# Mutations in a minibinder against a rhodanese domain-containing protein

The target was a rhodanese domain-containing protein from *Wolinella succinogenes*.

Target sequence: MRGWKSLFGVVVMTLGLQAQTLELGSYLERFDYKEREEMKIKLAEALALYEAGEAEILDIRFQEEWEVWRLGFGKHIPLPELPGRLGELDKKRLIITICPHYDRALMARLYLVTQGFKARYLSDGMLGMVGYLRGANAKEFLEEIKR

Starting binder: DKEELEEIKEEIEDLIEEIEANEDKDFDEDFYKRAKKVQKKAHELIKEYSDDDDFPYFRSGKNPKALRKIDDPETLLVLALTLLDGLEELIEEQ

Computed backbone of the complex, before any changes:
Amino acid sequence: MRGWKSLFGVVVMTLGLQAQTLELGSYLERFDYKEREEMKIKLAEALALYEAGEAEILDIRFQEEWEVWRLGFGKHIPLPELPGRLGELDKKRLIITICPHYDRALMARLYLVTQGFKARYLSDGMLGMVGYLRGANAKEFLEEIKR
Amino acid sequence: DKEELEEIKEEIEDLIEEIEANEDKDFDEDFYKRAKKVQKKAHELIKEYSDDDDFPYFRSGKNPKALRKIDDPETLLVLALTLLDGLEELIEEQ
């Protein structure tokens, strides 16, 4: 008279772990107009959330790109390394992915969402950011984040 | 002085235009050598003429030697735009 009760405990734990990630196909099946809007973020809102400590900015460019030019704030995880470095990110914060335009940032955002993160990609890109954070705007922003 | 800043600013503007005009981003070795030389010179002039340790205000790479290792037009464009902003600010201060 042993031992079927312990199998149910194992199954429940296994199912709980599997529910924390989402297959890409399942994400696509749920895609709607709300998700289409929420996947993107504009620069002014992104910077405001970062200043408030409610978001992280994640640069997903290659190491050599980051060595030539960098934001000076936020985090850097090259896209190929992202799957192995998820533990460096905080699931309680919005992750804002960024690259020069938005193509790689979109890919990183999609992956992060399938892994249980809240994530949006910066649709303005780094190229748009240079047009916004210049002169007095850049100086003011840098002062506000140095805490 | 101002004449030197204006000359390098014009070279940076020409570089930006050259990058943006080439939709295929198919650049040769001579382009990359020219681009890196111009951007290194701009970086050095900004450091020489700036009184502010955080200038240009939107951060660029602080290691111009790393520029020698990269043949990536998007990275050169982002850097060039950042350098242009810095040069424009310095010229206006003259």
């Amino acid at each position: 008279m042993r031992g079927w009760k312990s199998l149910f405990g194992v199954v429940v734990m296994t199912l709980g772990l599997q529910a924390q990630t989402l297959e890409l196909g399942s994400y696509l099946e749920r895609f709607d107009y709300k998700e289409r809007e929420e996947m993107k973020i504009k620069l002014a809102e992104a910077l405001a959330l970062y200043e408030a400590g409610e978001a992280e900015i994640l640069d997903i460019r290659f190491q050599e790109e980051w060595e030539v030019w960098r934001l000076g704030f936020g985090k850097h995880i090259p896209l190929p390394e992202l799957p192995g470095r998820l533990g460096e990110l905080d699931k309680k914060r919005l992750i804002i992915t960024i690259c020069p335009h938005y193509d790689r940032a979109l890919m990183a955002r999609l992956y992060l969402v399938t892994q249980g993160f809240k994530a949006r990609y910066l649709s303005d890109g780094m190229l748009g950011m240079v047009g916004y954070l210049r002169g007095a705007n850049a100086k003011e922003f840098l002062e506000e984040i140095k805490r | 002085d101002k004449e030197e800043l204006e000359e390098i600013k014009e070279e940076i503007e020409d570089l930006i235009e050259e990058i943006e005009a080439n939709e295929d981003k198919d650049f040769d070795e001579d382009f990359y050598k020219r681009a890196k030389k111009v951007q290194k010179k701009a970086h050095e002039l900004i450091k020489e003429y700036s009184d502010d340790d955080d200038f240009p205000y939107f951060r660029s790479g602080k290691n111009p030697k790393a520029l020698r290792k990269i043949d990536d037009p998007e990275t050169l464009l982002v850097l060039a735009l950042t350098l242009l902003d810095g040069l424009e600010e310095l010229i206006e201060e003259q």

All structures were computed, and every binding outcome was a prediction drawn from their interfaces, not a measurement.

## Leu79 to Pro and Asp85 to Glu

With Leu79 to Pro and Asp85 to Glu, the binder was predicted to bind far worse than the starting design, the first template. Both positions lay in binder helix 4, where Leu79 had packed on target Trp69 and Asp85 on target Arg134. The variant could not be placed reliably on the target. Proline may have disrupted the helix, although neither mutation was tested alone.

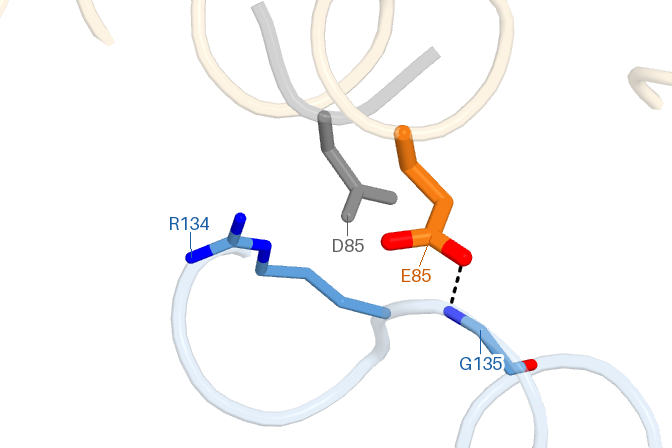
Asp85 to Glu beside target Arg134 and Gly135, with the old side chain gray, the new one orange and target residues blue. The close-ups each come from a single predicted structure, whose polar contacts are dashed; the text counts only contacts that most of the models share.

## Ser60 to Met

Ser60 to Met tied with the template in predicted binding. This loop serine had grazed target Trp69 and Arg70, and methionine merely grazed target Val68, so its extra bulk apparently found little use. Binder Glu74 lost its hydrogen bond to target His101. The template was retained.

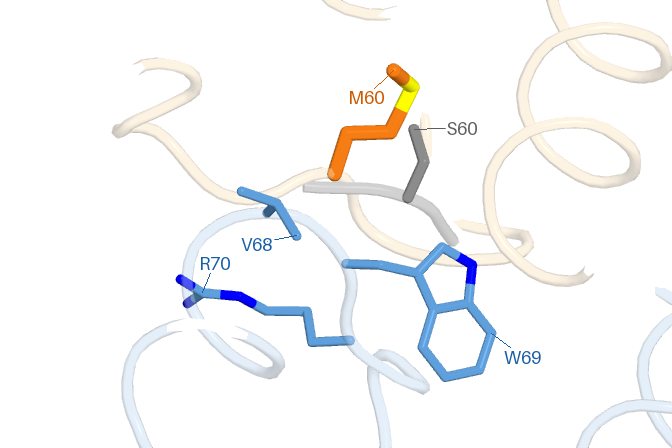
Ser60 to Met with target Val68, Trp69 and Arg70.

## Lys62 to Phe and Glu74 to Asp

The variant combining Lys62 to Phe and Glu74 to Asp appeared a far stronger binder in the model and became the template. In the loop, Lys62 had made no lasting contact, whereas phenylalanine brushed target Val68. In helix 4, the shorter Asp74 preserved glutamate's packing on target Pro100 and His101 and its hydrogen bond to His101.

Binder Gly61 and Asn63 gained backbone hydrogen bonds to target Arg70 and Val68, respectively, while binder Phe58 left target Trp69 and Leu71. The loop may have settled into a better fit, but neither mutation could be credited individually.

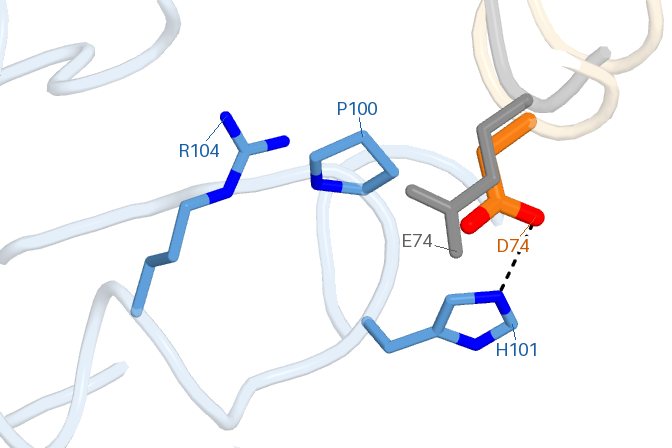
Glu74 to Asp with target Pro100, His101 and Arg104.

## Val78 to Ile

Val78 to Ile raised predicted binding and was carried forward. From helix 4, valine had packed on target Trp69, Met126 and Leu127. Isoleucine kept these partners and also reached Pro100, suggesting that its extra carbon filled the hydrophobic patch more completely. Binder Arg59 gained packing on target Leu142, and binder Ser60 packed on target Trp69 and formed a backbone hydrogen bond with Arg70.

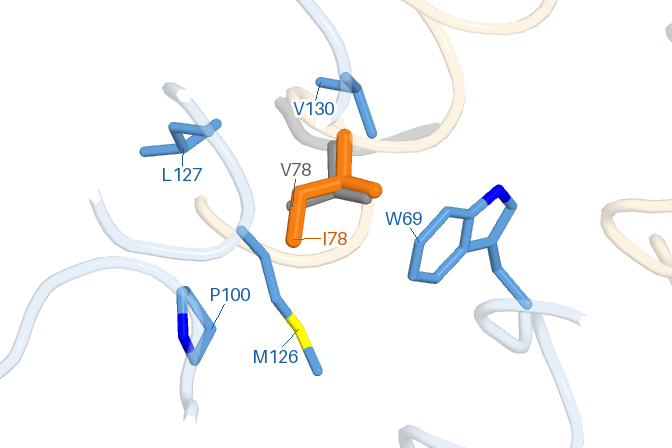
Val78 to Ile among target Trp69, Pro100, Met126, Leu127 and Val130.

## Asp74 to Gln

Against the template, Asp74 to Gln lost on predicted affinity and was discarded. Like aspartate, glutamine packed on target Pro100 and hydrogen-bonded to His101, and it added packing on His101, so the contacts did not explain the decline. A short, negatively charged side chain may have suited this site better than a longer, neutral one.

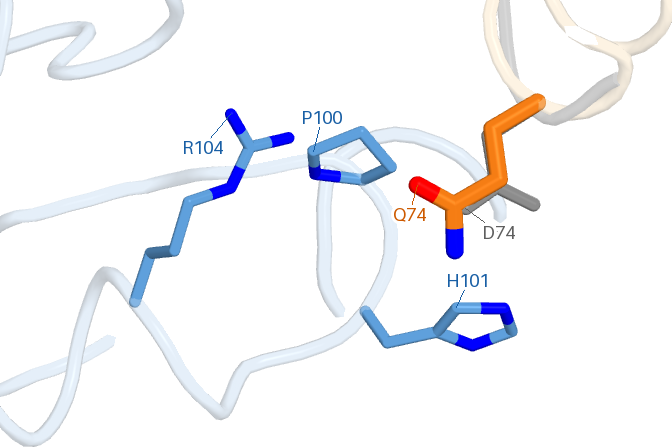
Asp74 to Gln with target Pro100, His101 and Arg104.

## Leu67 to Lys

In silico, Leu67 to Lys sharply lowered affinity, and it was dropped. Leucine in helix 3 had lightly touched target Val68, whereas lysine made no persistent contact. Binder Ser60 lost its hold on target Trp69 and Arg70, and binder Phe62 left Val68. New contacts, including a salt bridge from binder Asp54 to target Lys146, did not compensate. A positive charge here may have unsettled the neighboring loop.

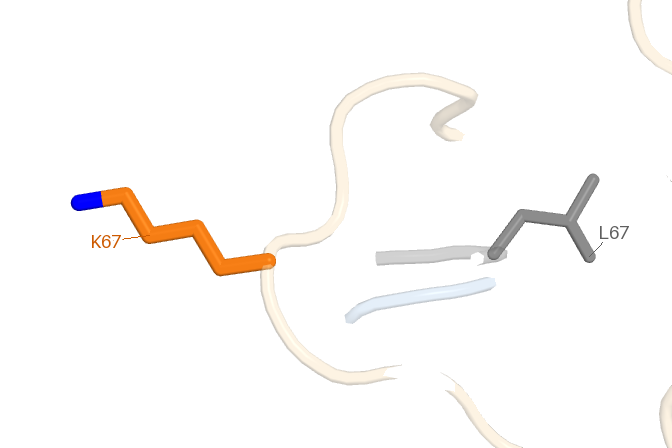
Leu67 to Lys, with the old binder overlaid on the new pose and no target residue near enough to draw.

## Leu79 to Tyr

With Leu79 to Tyr, the binder was expected to bind worse, so the template stood. Leucine had only skimmed target Val68 and Trp69. Tyrosine packed on Trp69, but binder Arg59 left target Leu142 and binder Ser60 left target Trp69 and Arg70. The large ring may have been accommodated at the loop's expense.

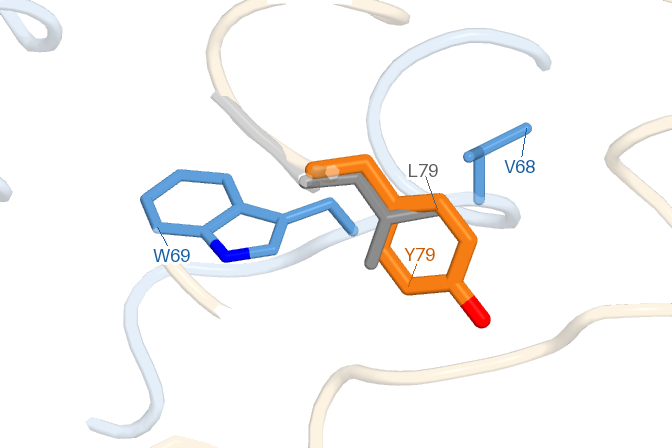
Leu79 to Tyr with target Val68 and Trp69.

## Thr82 to Phe

For Thr82 to Phe, the predicted advantage went to the template, which was kept. Threonine in helix 4 had both packed on and hydrogen-bonded to target Trp69, while phenylalanine retained only the packing. The missing bond, the added bulk or both could have been responsible.

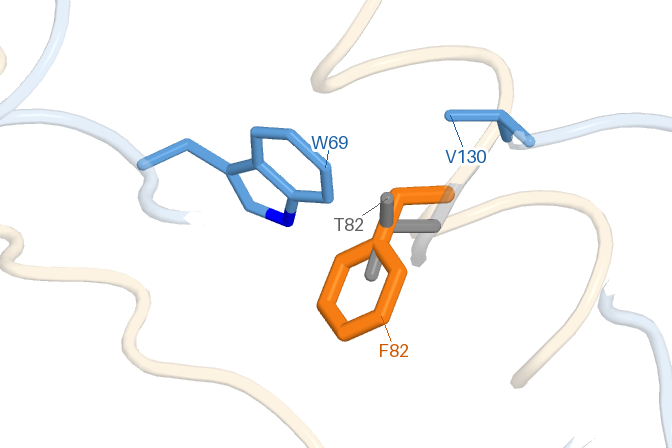
Thr82 to Phe with target Trp69 and Val130.

## Ala66 to Ser and Asp85 to Ile

The variant with Ala66 to Ser and Asp85 to Ile was modelled as a weaker binder and set aside. Ser66 in helix 3 packed on target Glu67 and Val68, as alanine had. Ile85 kept the packing on target Arg134 and reached Val130, but could not reproduce aspartate's hydrogen bond to the Gly135 backbone. Binder Glu89 lost its salt bridge to target Lys139, and binder Ser60 its bond to target Arg70. These polar losses may have mattered, though the mutations were not separated.

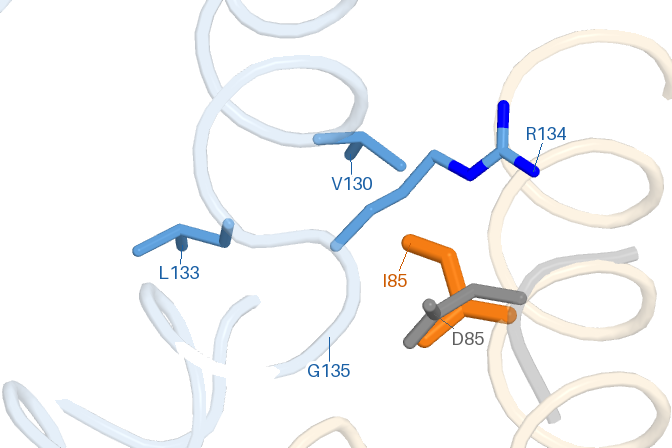
Asp85 to Ile with target Val130, Leu133, Arg134 and Gly135.

## Leu67 to Val

Leu67 to Val reduced predicted binding and was not adopted. Valine packed on target Val68 more firmly than leucine had, and binder Phe58 gained target Leu71, Phe73 and Leu133. However, binder Arg59 and Ser60 lost their contacts with target Leu142, Trp69 and Arg70. As with lysine, the cost seemed to arise in the loop.

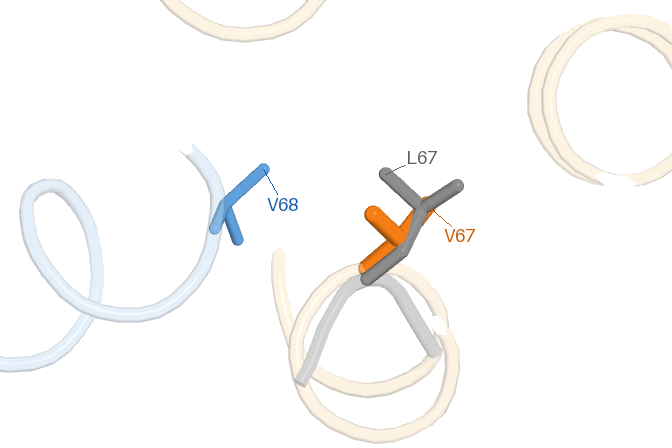
Leu67 to Val beside target Val68.

## Arg59 to Tyr and Leu67 to Asn

The variant with Arg59 to Tyr and Leu67 to Asn tied on predicted affinity, leaving the template in place. In the loop, tyrosine kept arginine's packing on target Leu142, added Ala138 and hydrogen-bonded to the Leu133 backbone. Asn67 packed on target Val68, while binder Glu89 lost its salt bridge to target Lys139. Unlike the lysine and valine variants, this one preserved the Ser60 contacts. Position 67 thus tolerated a polar residue, although Tyr59 might have masked a cost.

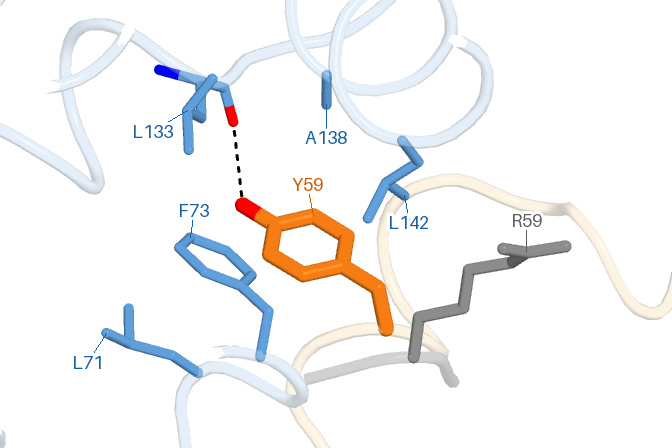
Arg59 to Tyr with target Leu71, Phe73, Leu133, Ala138 and Leu142.

## Arg59 to Tyr and Leu77 to Tyr

In silico, Arg59 to Tyr with Leu77 to Tyr left affinity about unchanged, and neither mutation was kept. Tyr59 reached beyond target Leu142 to Leu71, Phe73, Val130, Leu133 and Ala138, and formed a backbone hydrogen bond with Gly72. Tyr77 in helix 4 packed on target Leu127, as leucine had. Binder Ser60 lost its backbone bond to target Arg70, which may have offset the broader packing.

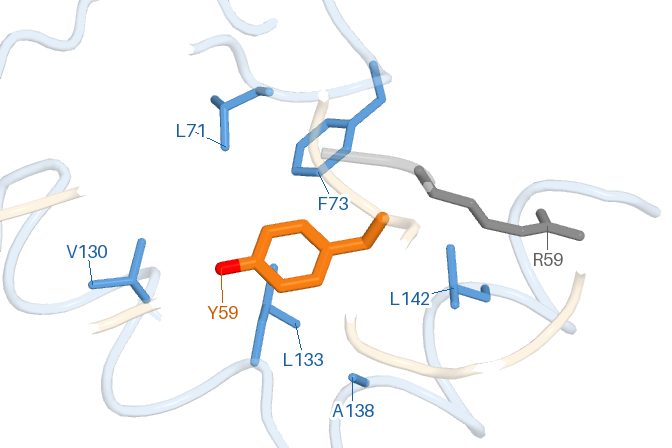
Arg59 to Tyr among target Leu71, Phe73, Val130, Leu133, Ala138 and Leu142.

## Ile70 to Glu

With Ile70 to Glu, the binder was predicted to bind far worse, and the template remained. This loop isoleucine had packed on target Glu64, Glu65 and Val68, whereas glutamate held none of them. Binder Phe62 and Ala66 also left Val68, and Ser60 lost its bond to target Arg70. Lost hydrophobic packing and repulsion from the target's glutamates were both plausible causes.

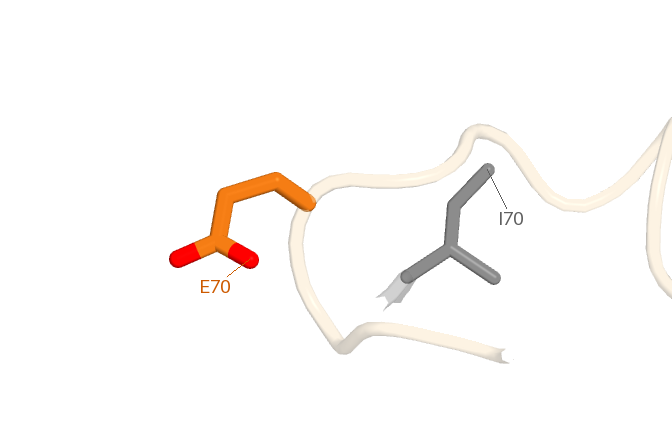
Ile70 to Glu, with the old binder superimposed on the new pose and no target residue within drawing range.

## Leu79 to Val

For Leu79 to Val, the predicted advantage went to the variant, which became the template. Valine packed on target Trp69, which leucine had only skimmed. Binder Leu67 gained packing on target Val68, while binder Thr82 stopped packing on Trp69 but kept its hydrogen bond. Given the tyrosine result, a compact side chain probably let helix 4 sit better against the tryptophan.

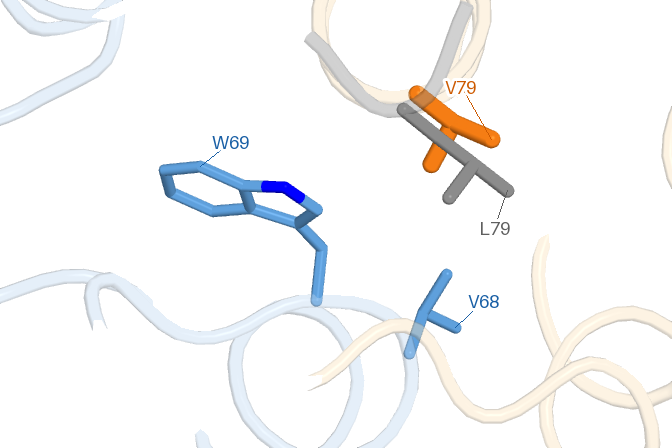
Leu79 to Val with target Val68 and Trp69.

## Thr82 to Val and Glu89 to Gln

The variant with Thr82 to Val and Glu89 to Gln seemed no different as a binder in the model and was not retained. Valine replaced threonine's hydrogen bond to target Trp69 with packing. Gln89 in helix 4 grazed target Gly135, as glutamate had. Binder Leu81 gained target Val130, while binder Ser60 and Val79 left Trp69. The hydrogen bond appeared dispensable in this pairing, suggesting that bulk contributed to phenylalanine's earlier penalty.

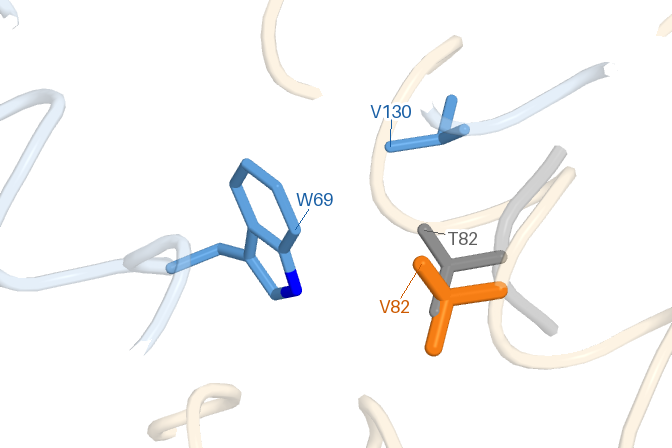
Thr82 to Val with target Trp69 and Val130.

## The best design and the target's preferences

The best design carried Lys62 to Phe, Glu74 to Asp, Val78 to Ile and Leu79 to Val. It had a confidently modelled interface and was predicted to bind far better than the starting design.

Final binder: DKEELEEIKEEIEDLIEEIEANEDKDFDEDFYKRAKKVQKKAHELIKEYSDDDDFPYFRSGFNPKALRKIDDPDTLLIVALTLLDGLEELIEEQ

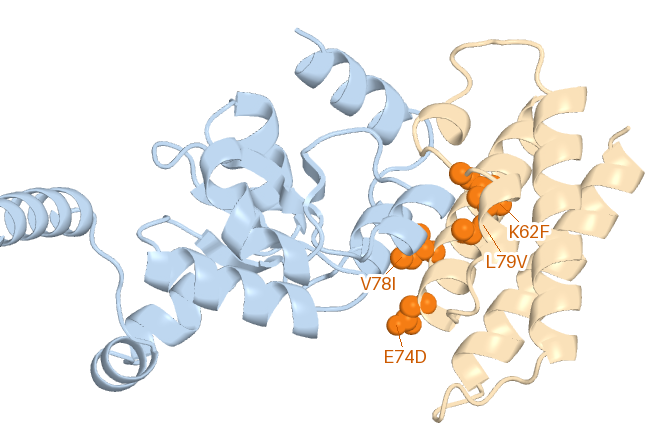
The whole final complex, with the target pale blue, the binder pale orange and the side chains changed from the start as orange spheres.

The predictions favored close hydrophobic packing of helix 4 around target Trp69: isoleucine at binder position 78, reaching target Pro100, Met126 and Leu127, valine at 79, and a small residue such as threonine at 82. They preferred aspartate to glutamine at 74, against target His101. Aspartate at 85, beside target Arg134, remained the safest choice, though it was never changed alone.

Around target Val68, they favored binder Ile70 and Leu67, with Phe62 supported only in combination with Asp74. Backbone hydrogen bonds from the binder loop to target Val68 and Arg70 accompanied predicted gains, whereas variants with broader packing at binder position 59 only tied. The predictions argued against aromatic bulk at 79 or 82, lysine or valine at 67, glutamate at 70 beside the target's acidic helix, and probably proline within helix 4.